Side-chain replacements in a nanobody designed against Desertihabitans single-stranded DNA-binding protein

Target sequence: MVHPDAVAPGRGRREDRAVDAFVTMNGWVGTDVQAYDGPSAFATFRLGATPRFRRNGDWVDGPTNWISVRCYRSLAENVAGSVRKGEPVVVTGRLRTSSWTDQSGETRDRLVLEASVVGHDLSLGTTTFRRTEKSVPEEVSEDEREAMISSMEQRQAAEVTAVAG

Starting nanobody (VHH) sequence: QVKLQESGGGLVQPGESLTLSCAVSVRVLDIVIVGWYRQAPGKQREMVASILGDRYLNYLDSVKGRFTVSRDNTKNTVKLQMNSLKPEDTAIYYCNAVLDPDFEIGSYWGQGTQVTVSS

The site combined target strands, bearing Phe42, Thr44, Arg70, Tyr72 and Arg110, with loops bearing Gln34, Tyr36, Pro39, Ser40 and Arg73. The binder met it with all three complementarity-determining regions (CDRs) and part of its framework. Numbering is sequential along each chain and follows no antibody scheme. All structures and binding effects were predicted by computation, not measured in a laboratory. Each round modified the best design so far, the incumbent, and was compared with it.

Round 1. The CDR2 replacement p.Tyr56His made predicted binding much weaker. Tyr56 had rested against target Tyr72 and Arg73, whereas the histidine variant could not be placed reliably on the target. The smaller, more polar ring may have been a poor partner for those side chains.

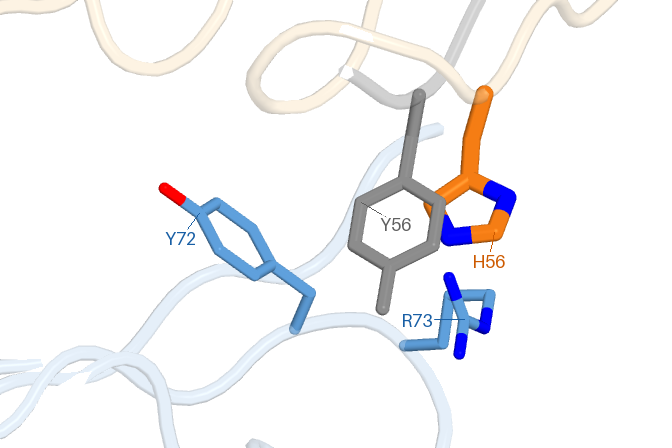
The p.Tyr56His replacement beside target Tyr72 and Arg73, with the old side chain in gray, the new in orange and target residues in blue. These views use one predicted model apiece and draw its polar contacts as dashes; the text counts only contacts that most of the models share.

Round 2. In CDR1, p.Arg27Lys was predicted to be neutral and was not retained. Both residues only grazed the target around Thr101 and Asp102, and CDR3 traded some contacts as the binder shifted. A peripheral position and a conserved charge probably explained the tolerance.

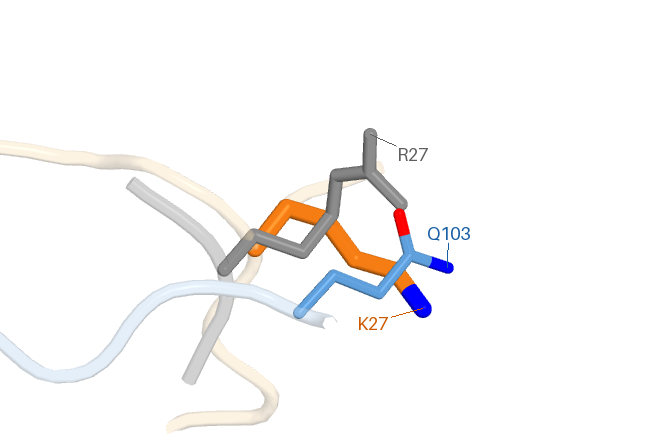
The p.Arg27Lys replacement near target Gln103.

Round 3. Together, p.Asn96Tyr and p.Val98Trp in CDR3 had a negative predicted effect. Val98 had packed against target Tyr36, which Asn96 only brushed, and the variant had no dependable binding position. Two added aromatic rings may have crowded this spot, although their effects were not separated.

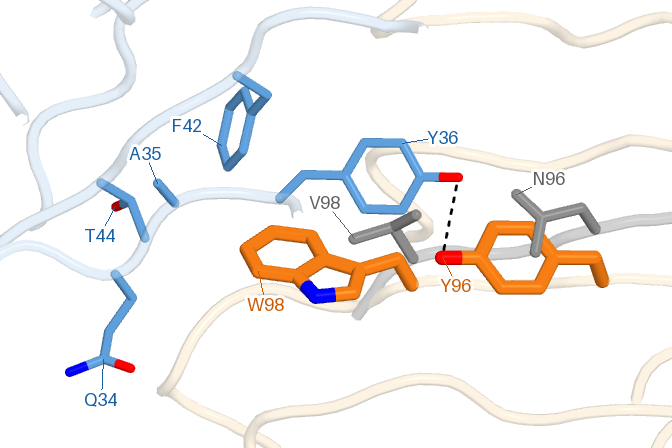
The p.Asn96Tyr and p.Val98Trp replacements with target Gln34, Tyr36 and Phe42.

Round 4. With p.Ile33Glu in CDR1, the modelled interaction got much weaker. Ile33 had sat against target Tyr36, Ser40 and Phe42, and no credible complex emerged with glutamate. Burying a carboxylate beside those aromatic rings would probably be costly.

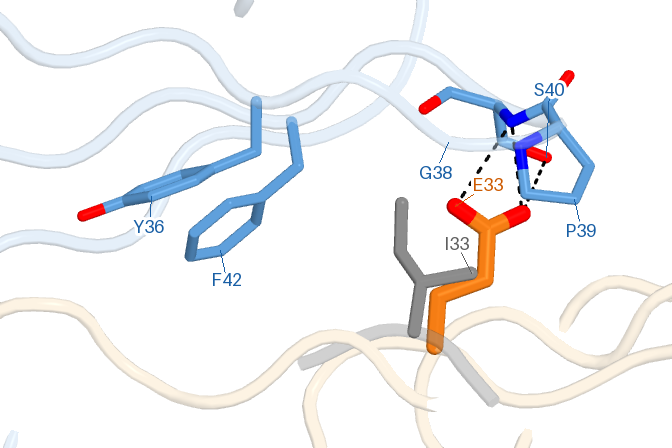
The p.Ile33Glu replacement with target Tyr36, Ser40 and Phe42.

Round 5. The CDR3 pair p.Pro101Ala and p.Phe103Gly was predicted to be beneficial, and this design became the incumbent. Pro101 had scarcely reached target Arg110, and alanine made no lasting contact. Phe103 had packed on target Thr44, Phe45, Arg46 and Ser68, with a backbone hydrogen bond to Gln34, while glycine only skimmed Gln34 and Thr44. As the binder moved, its Val32 gained packing on target Tyr72, and its Asp100 on target Arg70. A more flexible loop may have seated better despite the lost contacts.

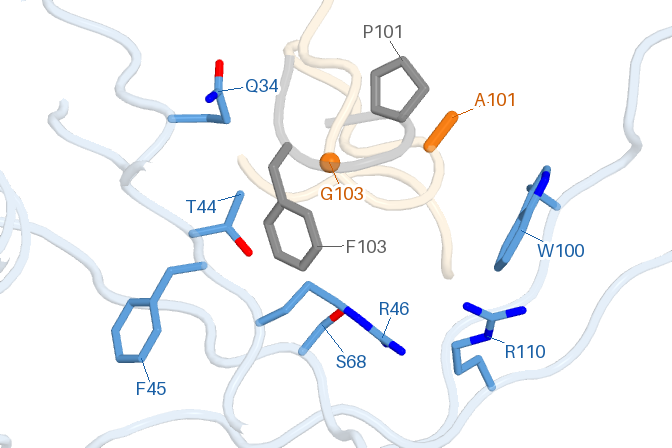
The p.Pro101Ala and p.Phe103Gly replacements with target Gln34, Thr44, Arg46, Ser68 and Arg110.

Round 6. Predicted binding was much weaker after p.Gly53Pro in CDR2. Glycine had lain at the fringe of target Tyr72 and Glu114. Proline packed on Tyr72, but binder Tyr56 lost that partner as the complex rearranged. New polar contacts to target Ser99 and Arg46 did not compensate, perhaps because proline restricted a backbone conformation that CDR2 needed.

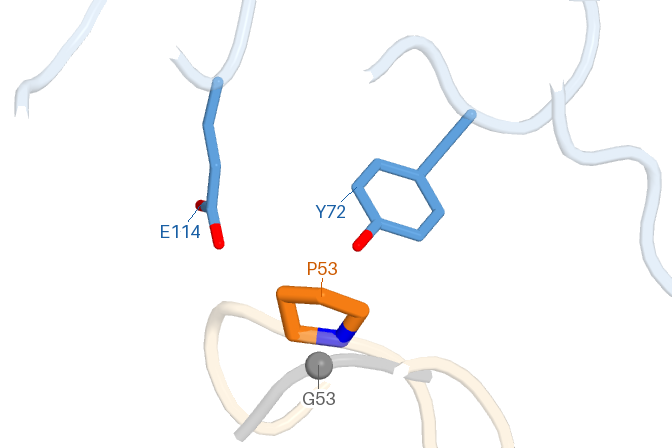
The p.Gly53Pro replacement with target Tyr72 and Glu114, the old binder superimposed on the new pose.

Round 7. Combining p.Leu29Ile and p.Ile33Val in CDR1 was predicted to be deleterious. Position 29 kept its packing on target Ser99. Valine, one carbon shorter than Ile33, lost target Tyr36 and hardly reached Ser40 and Phe42, suggesting that it underfilled this patch.

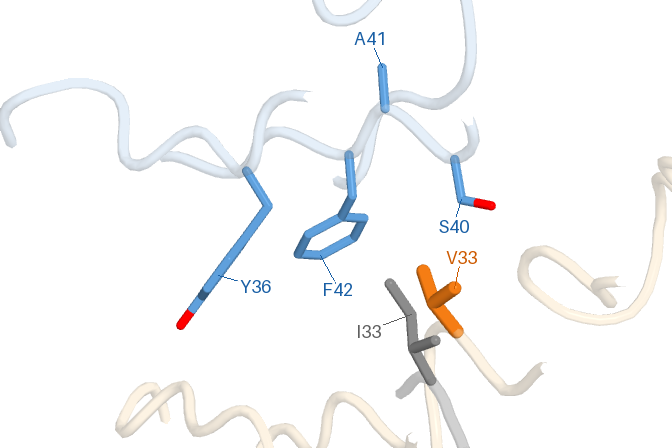
The p.Ile33Val replacement with target Tyr36, Ser40 and Phe42.

Round 8. The predicted effect of p.Arg55Gly in CDR2 was positive, and it was carried forward. Arg55 had formed a salt bridge with target Glu114 but also pressed against the like-charged Arg94. Glycine had no persistent contact. Binder Asp54 gained packing on target Tyr72 as Tyr56 lost it, and binder Asp102 packed on target Arg110. Relief of repulsion, or added backbone freedom, may have outweighed the lost salt bridge.

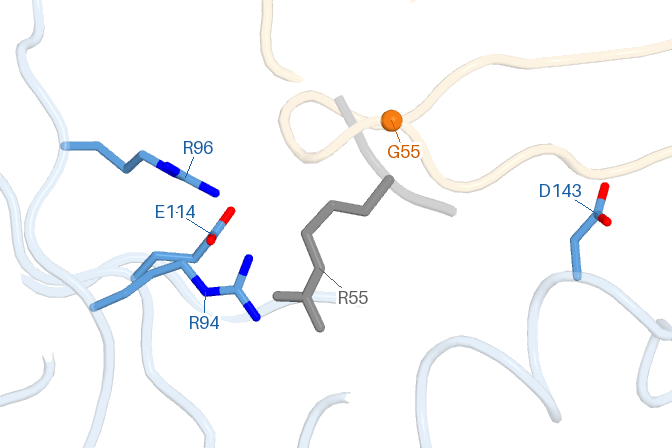
The p.Arg55Gly replacement with target Arg94, Arg96 and Glu114.

Round 9. Pairing p.Ser50Arg with p.Tyr56Asn in CDR2 had a strongly negative predicted effect. Position 50 exchanged a hydrogen bond to target Ser40 for a salt bridge to Asp37, while Asn56 still met target Arg73. Binder Ile33 lost target Ser40, framework Tyr37 lost target Pro39, and binder Asp30 lost its salt bridge to target Arg70. The long arginine may have displaced the binder, but loss of the tyrosine ring could also have contributed.

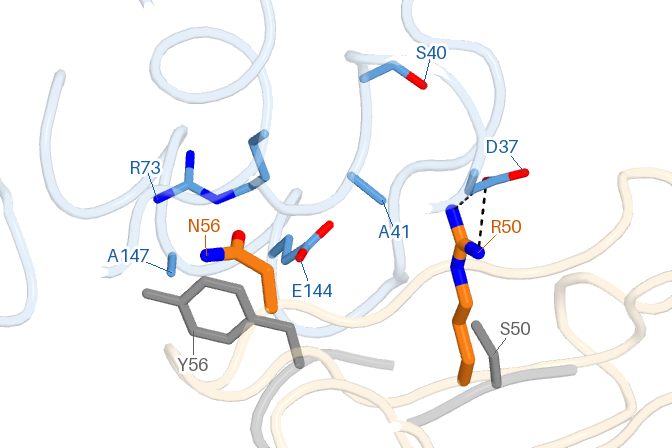
The p.Ser50Arg and p.Tyr56Asn replacements with target Asp37, Ser40 and Arg73.

Round 10. Alone, p.Leu29Ile in CDR1 left predicted binding essentially unchanged and was not kept. Either isomer made only marginal contact with target Ser99. This pointed to p.Ile33Val as the likelier cause in round 7, although the incumbent had since changed.

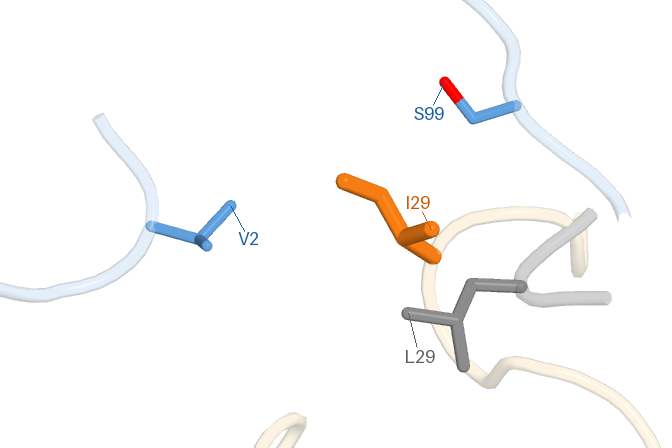
The p.Leu29Ile replacement near target Ser99.

Round 11. For p.Val28Ile in CDR1, the predicted effect was neutral, and the incumbent stayed. Valine had only brushed target Trp100, and isoleucine found no regular partner, so the extra carbon apparently added nothing to the interface.

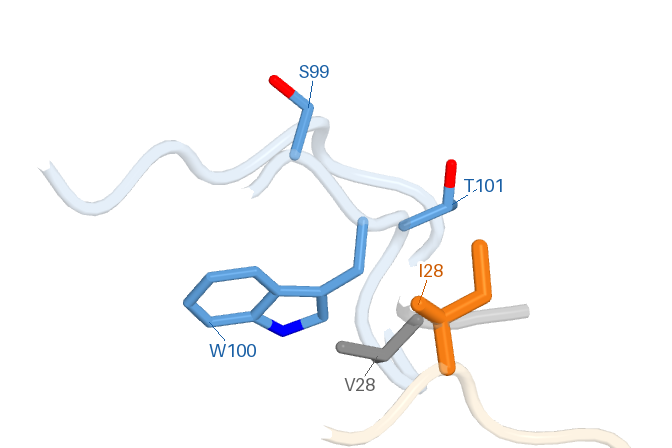
The p.Val28Ile replacement near target Ser99, Trp100 and Thr101.

Round 12. The modelled interaction got stronger with p.Asp100Ser and p.Gly106Tyr in CDR3, and both entered the incumbent. Asp100 had packed on target Phe42 and Thr44 and formed a salt bridge with Arg70. Serine kept Phe42 and hydrogen-bonded to Arg70 through its own backbone. Neither residue at position 106 engaged the target consistently. Binder Ala101 gained target Trp100, while binder Asp30 gave up its bonds to target Arg70 and Ser98 and packed on Ser99. A small neutral residue may have fitted better beside Phe42, but an indirect contribution from Tyr106 could not be excluded.

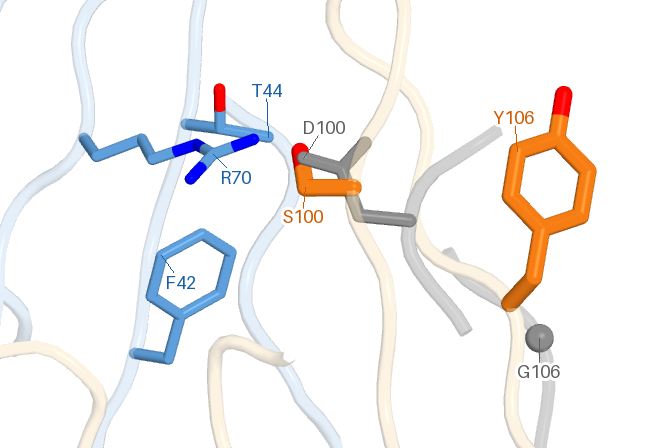
The p.Asp100Ser and p.Gly106Tyr replacements with target Phe42, Thr44 and Arg70.

Round 13. In CDR1, p.Asp30Ser weakened predicted binding. Serine preserved the packing on target Ser99 and the hydrogen bond to its backbone, but lost Ser98. The accompanying shift gave binder Asp54 a backbone hydrogen bond to target Glu114 while bringing their negative charges close. Reduced packing and this repulsion may both have mattered.

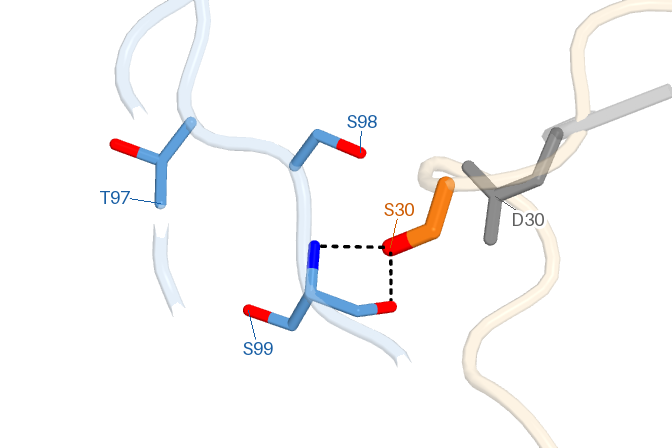
The p.Asp30Ser replacement with target Thr97, Ser98 and Ser99.

Round 14. The CDR3 replacements p.Asp102Glu and p.Gly103Leu were jointly predicted to be deleterious. Glutamate maintained the salt bridge to target Arg110. Leucine packed on target Thr31, Thr44, Phe45 and Arg46 but lacked the backbone hydrogen bond that Gly103 had by then formed with Ser68. As in round 5, the design with glycine was favored, suggesting that a close backbone approach mattered more than bulk.

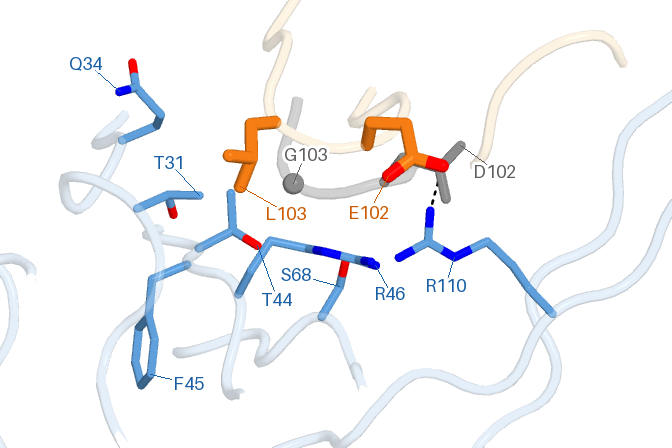
The p.Asp102Glu and p.Gly103Leu replacements with target Thr44, Arg46, Ser68 and Arg110.

Round 15. Predicted binding was weaker with p.Ser50Gly in CDR2 and p.Gly103Pro in CDR3. Gly50 lacked the hydroxyl to bond with target Ser40. Proline, which has no backbone NH, packed on target Gln34 and lost the bond to Ser68. Binder Ser100 also lost its bond to target Arg70, while binder Asp30 returned from target Ser99 to Arg70 and Ser98. Either replacement could have been responsible.

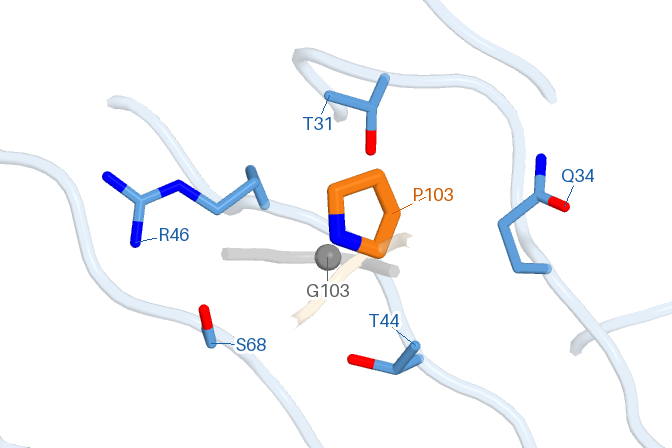
The p.Gly103Pro replacement with target Gln34, Thr44 and Ser68.

Round 16. The CDR3 replacement p.Ile105Thr was predicted to be strongly deleterious. Isoleucine had packed against target Gln34, Ala35, Tyr36, Phe42 and Thr44, of which threonine retained only Gln34 and Phe42. Binder Val32 also lost target Tyr72. The shorter, polar side chain probably left a hydrophobic anchoring site poorly filled.

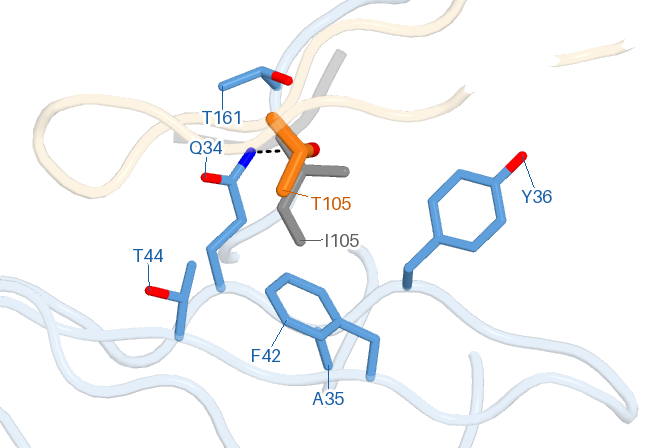
The p.Ile105Thr replacement with target Gln34, Ala35, Tyr36, Phe42 and Thr44.

Round 17. With p.Tyr56Leu in CDR2 and p.Val98Ile in CDR3, the modelled interaction got weaker. Position 56 still packed on target Arg73 and position 98 on target Tyr36, so the contacts did not explain the result. One possibility, consistent with the histidine and asparagine variants, was that tyrosine's broad ring offered Arg73 a better cation–π partner.

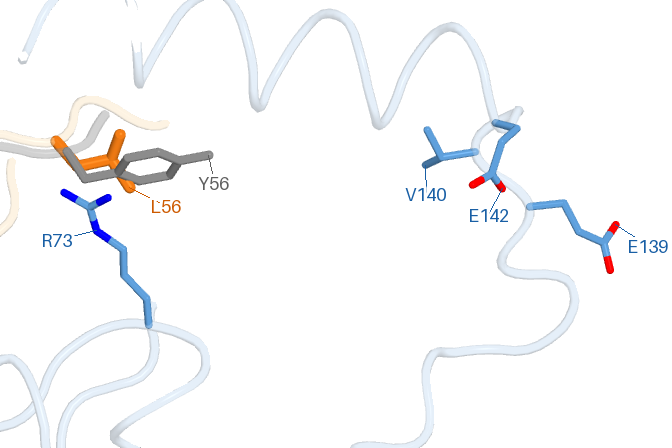
The p.Tyr56Leu replacement with target Arg73.

The best design overall came from round 12 and carried p.Arg55Gly, p.Asp100Ser, p.Pro101Ala, p.Phe103Gly and p.Gly106Tyr. Its predicted binding was much stronger than that of the starting nanobody, and its interface was modelled with confidence.

Final sequence: QVKLQESGGGLVQPGESLTLSCAVSVRVLDIVIVGWYRQAPGKQREMVASILGDGYLNYLDSVKGRFTVSRDNTKNTVKLQMNSLKPEDTAIYYCNAVLSADGEIYSYWGQGTQVTVSS

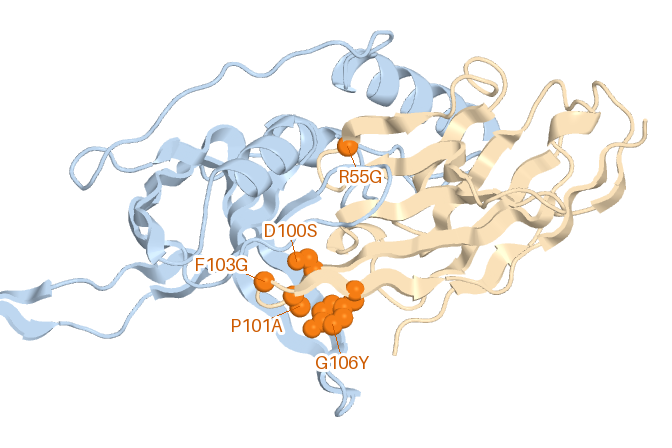
The whole final complex, with the target in pale blue, the binder in pale orange and side chains that differ from the start as orange spheres.

The predictions favored a hydrophobic core around target Tyr36 and Phe42, with isoleucine at binder positions 33 and 105, supported by Val32 and Val98. Around it, they favored binder Tyr56 against target Arg73, binder Asp30 against target Ser98 and Ser99, and, less directly, a serine at position 50 bonding to target Ser40. Binder Asp54 and Asp102 supplied salt bridges to target Arg73 and Arg110, and framework Tyr37 and Met47 covered target Pro39, although none of these was tested alone.

Elsewhere the predictions favored small side chains: glycine at binder positions 53 and 55 and, on evidence from paired replacements, Ser100, Ala101 and Gly103, which lay against the target's strands. Conservative changes at positions 27 to 29 made little difference. They disfavored shorter or polar residues at 33 and 105, loss of Tyr56, proline at 53, a positive side chain beside target Arg94, and added aromatic bulk at 96 and 98 together. Extra packing or a new salt bridge did not by itself ensure stronger predicted binding.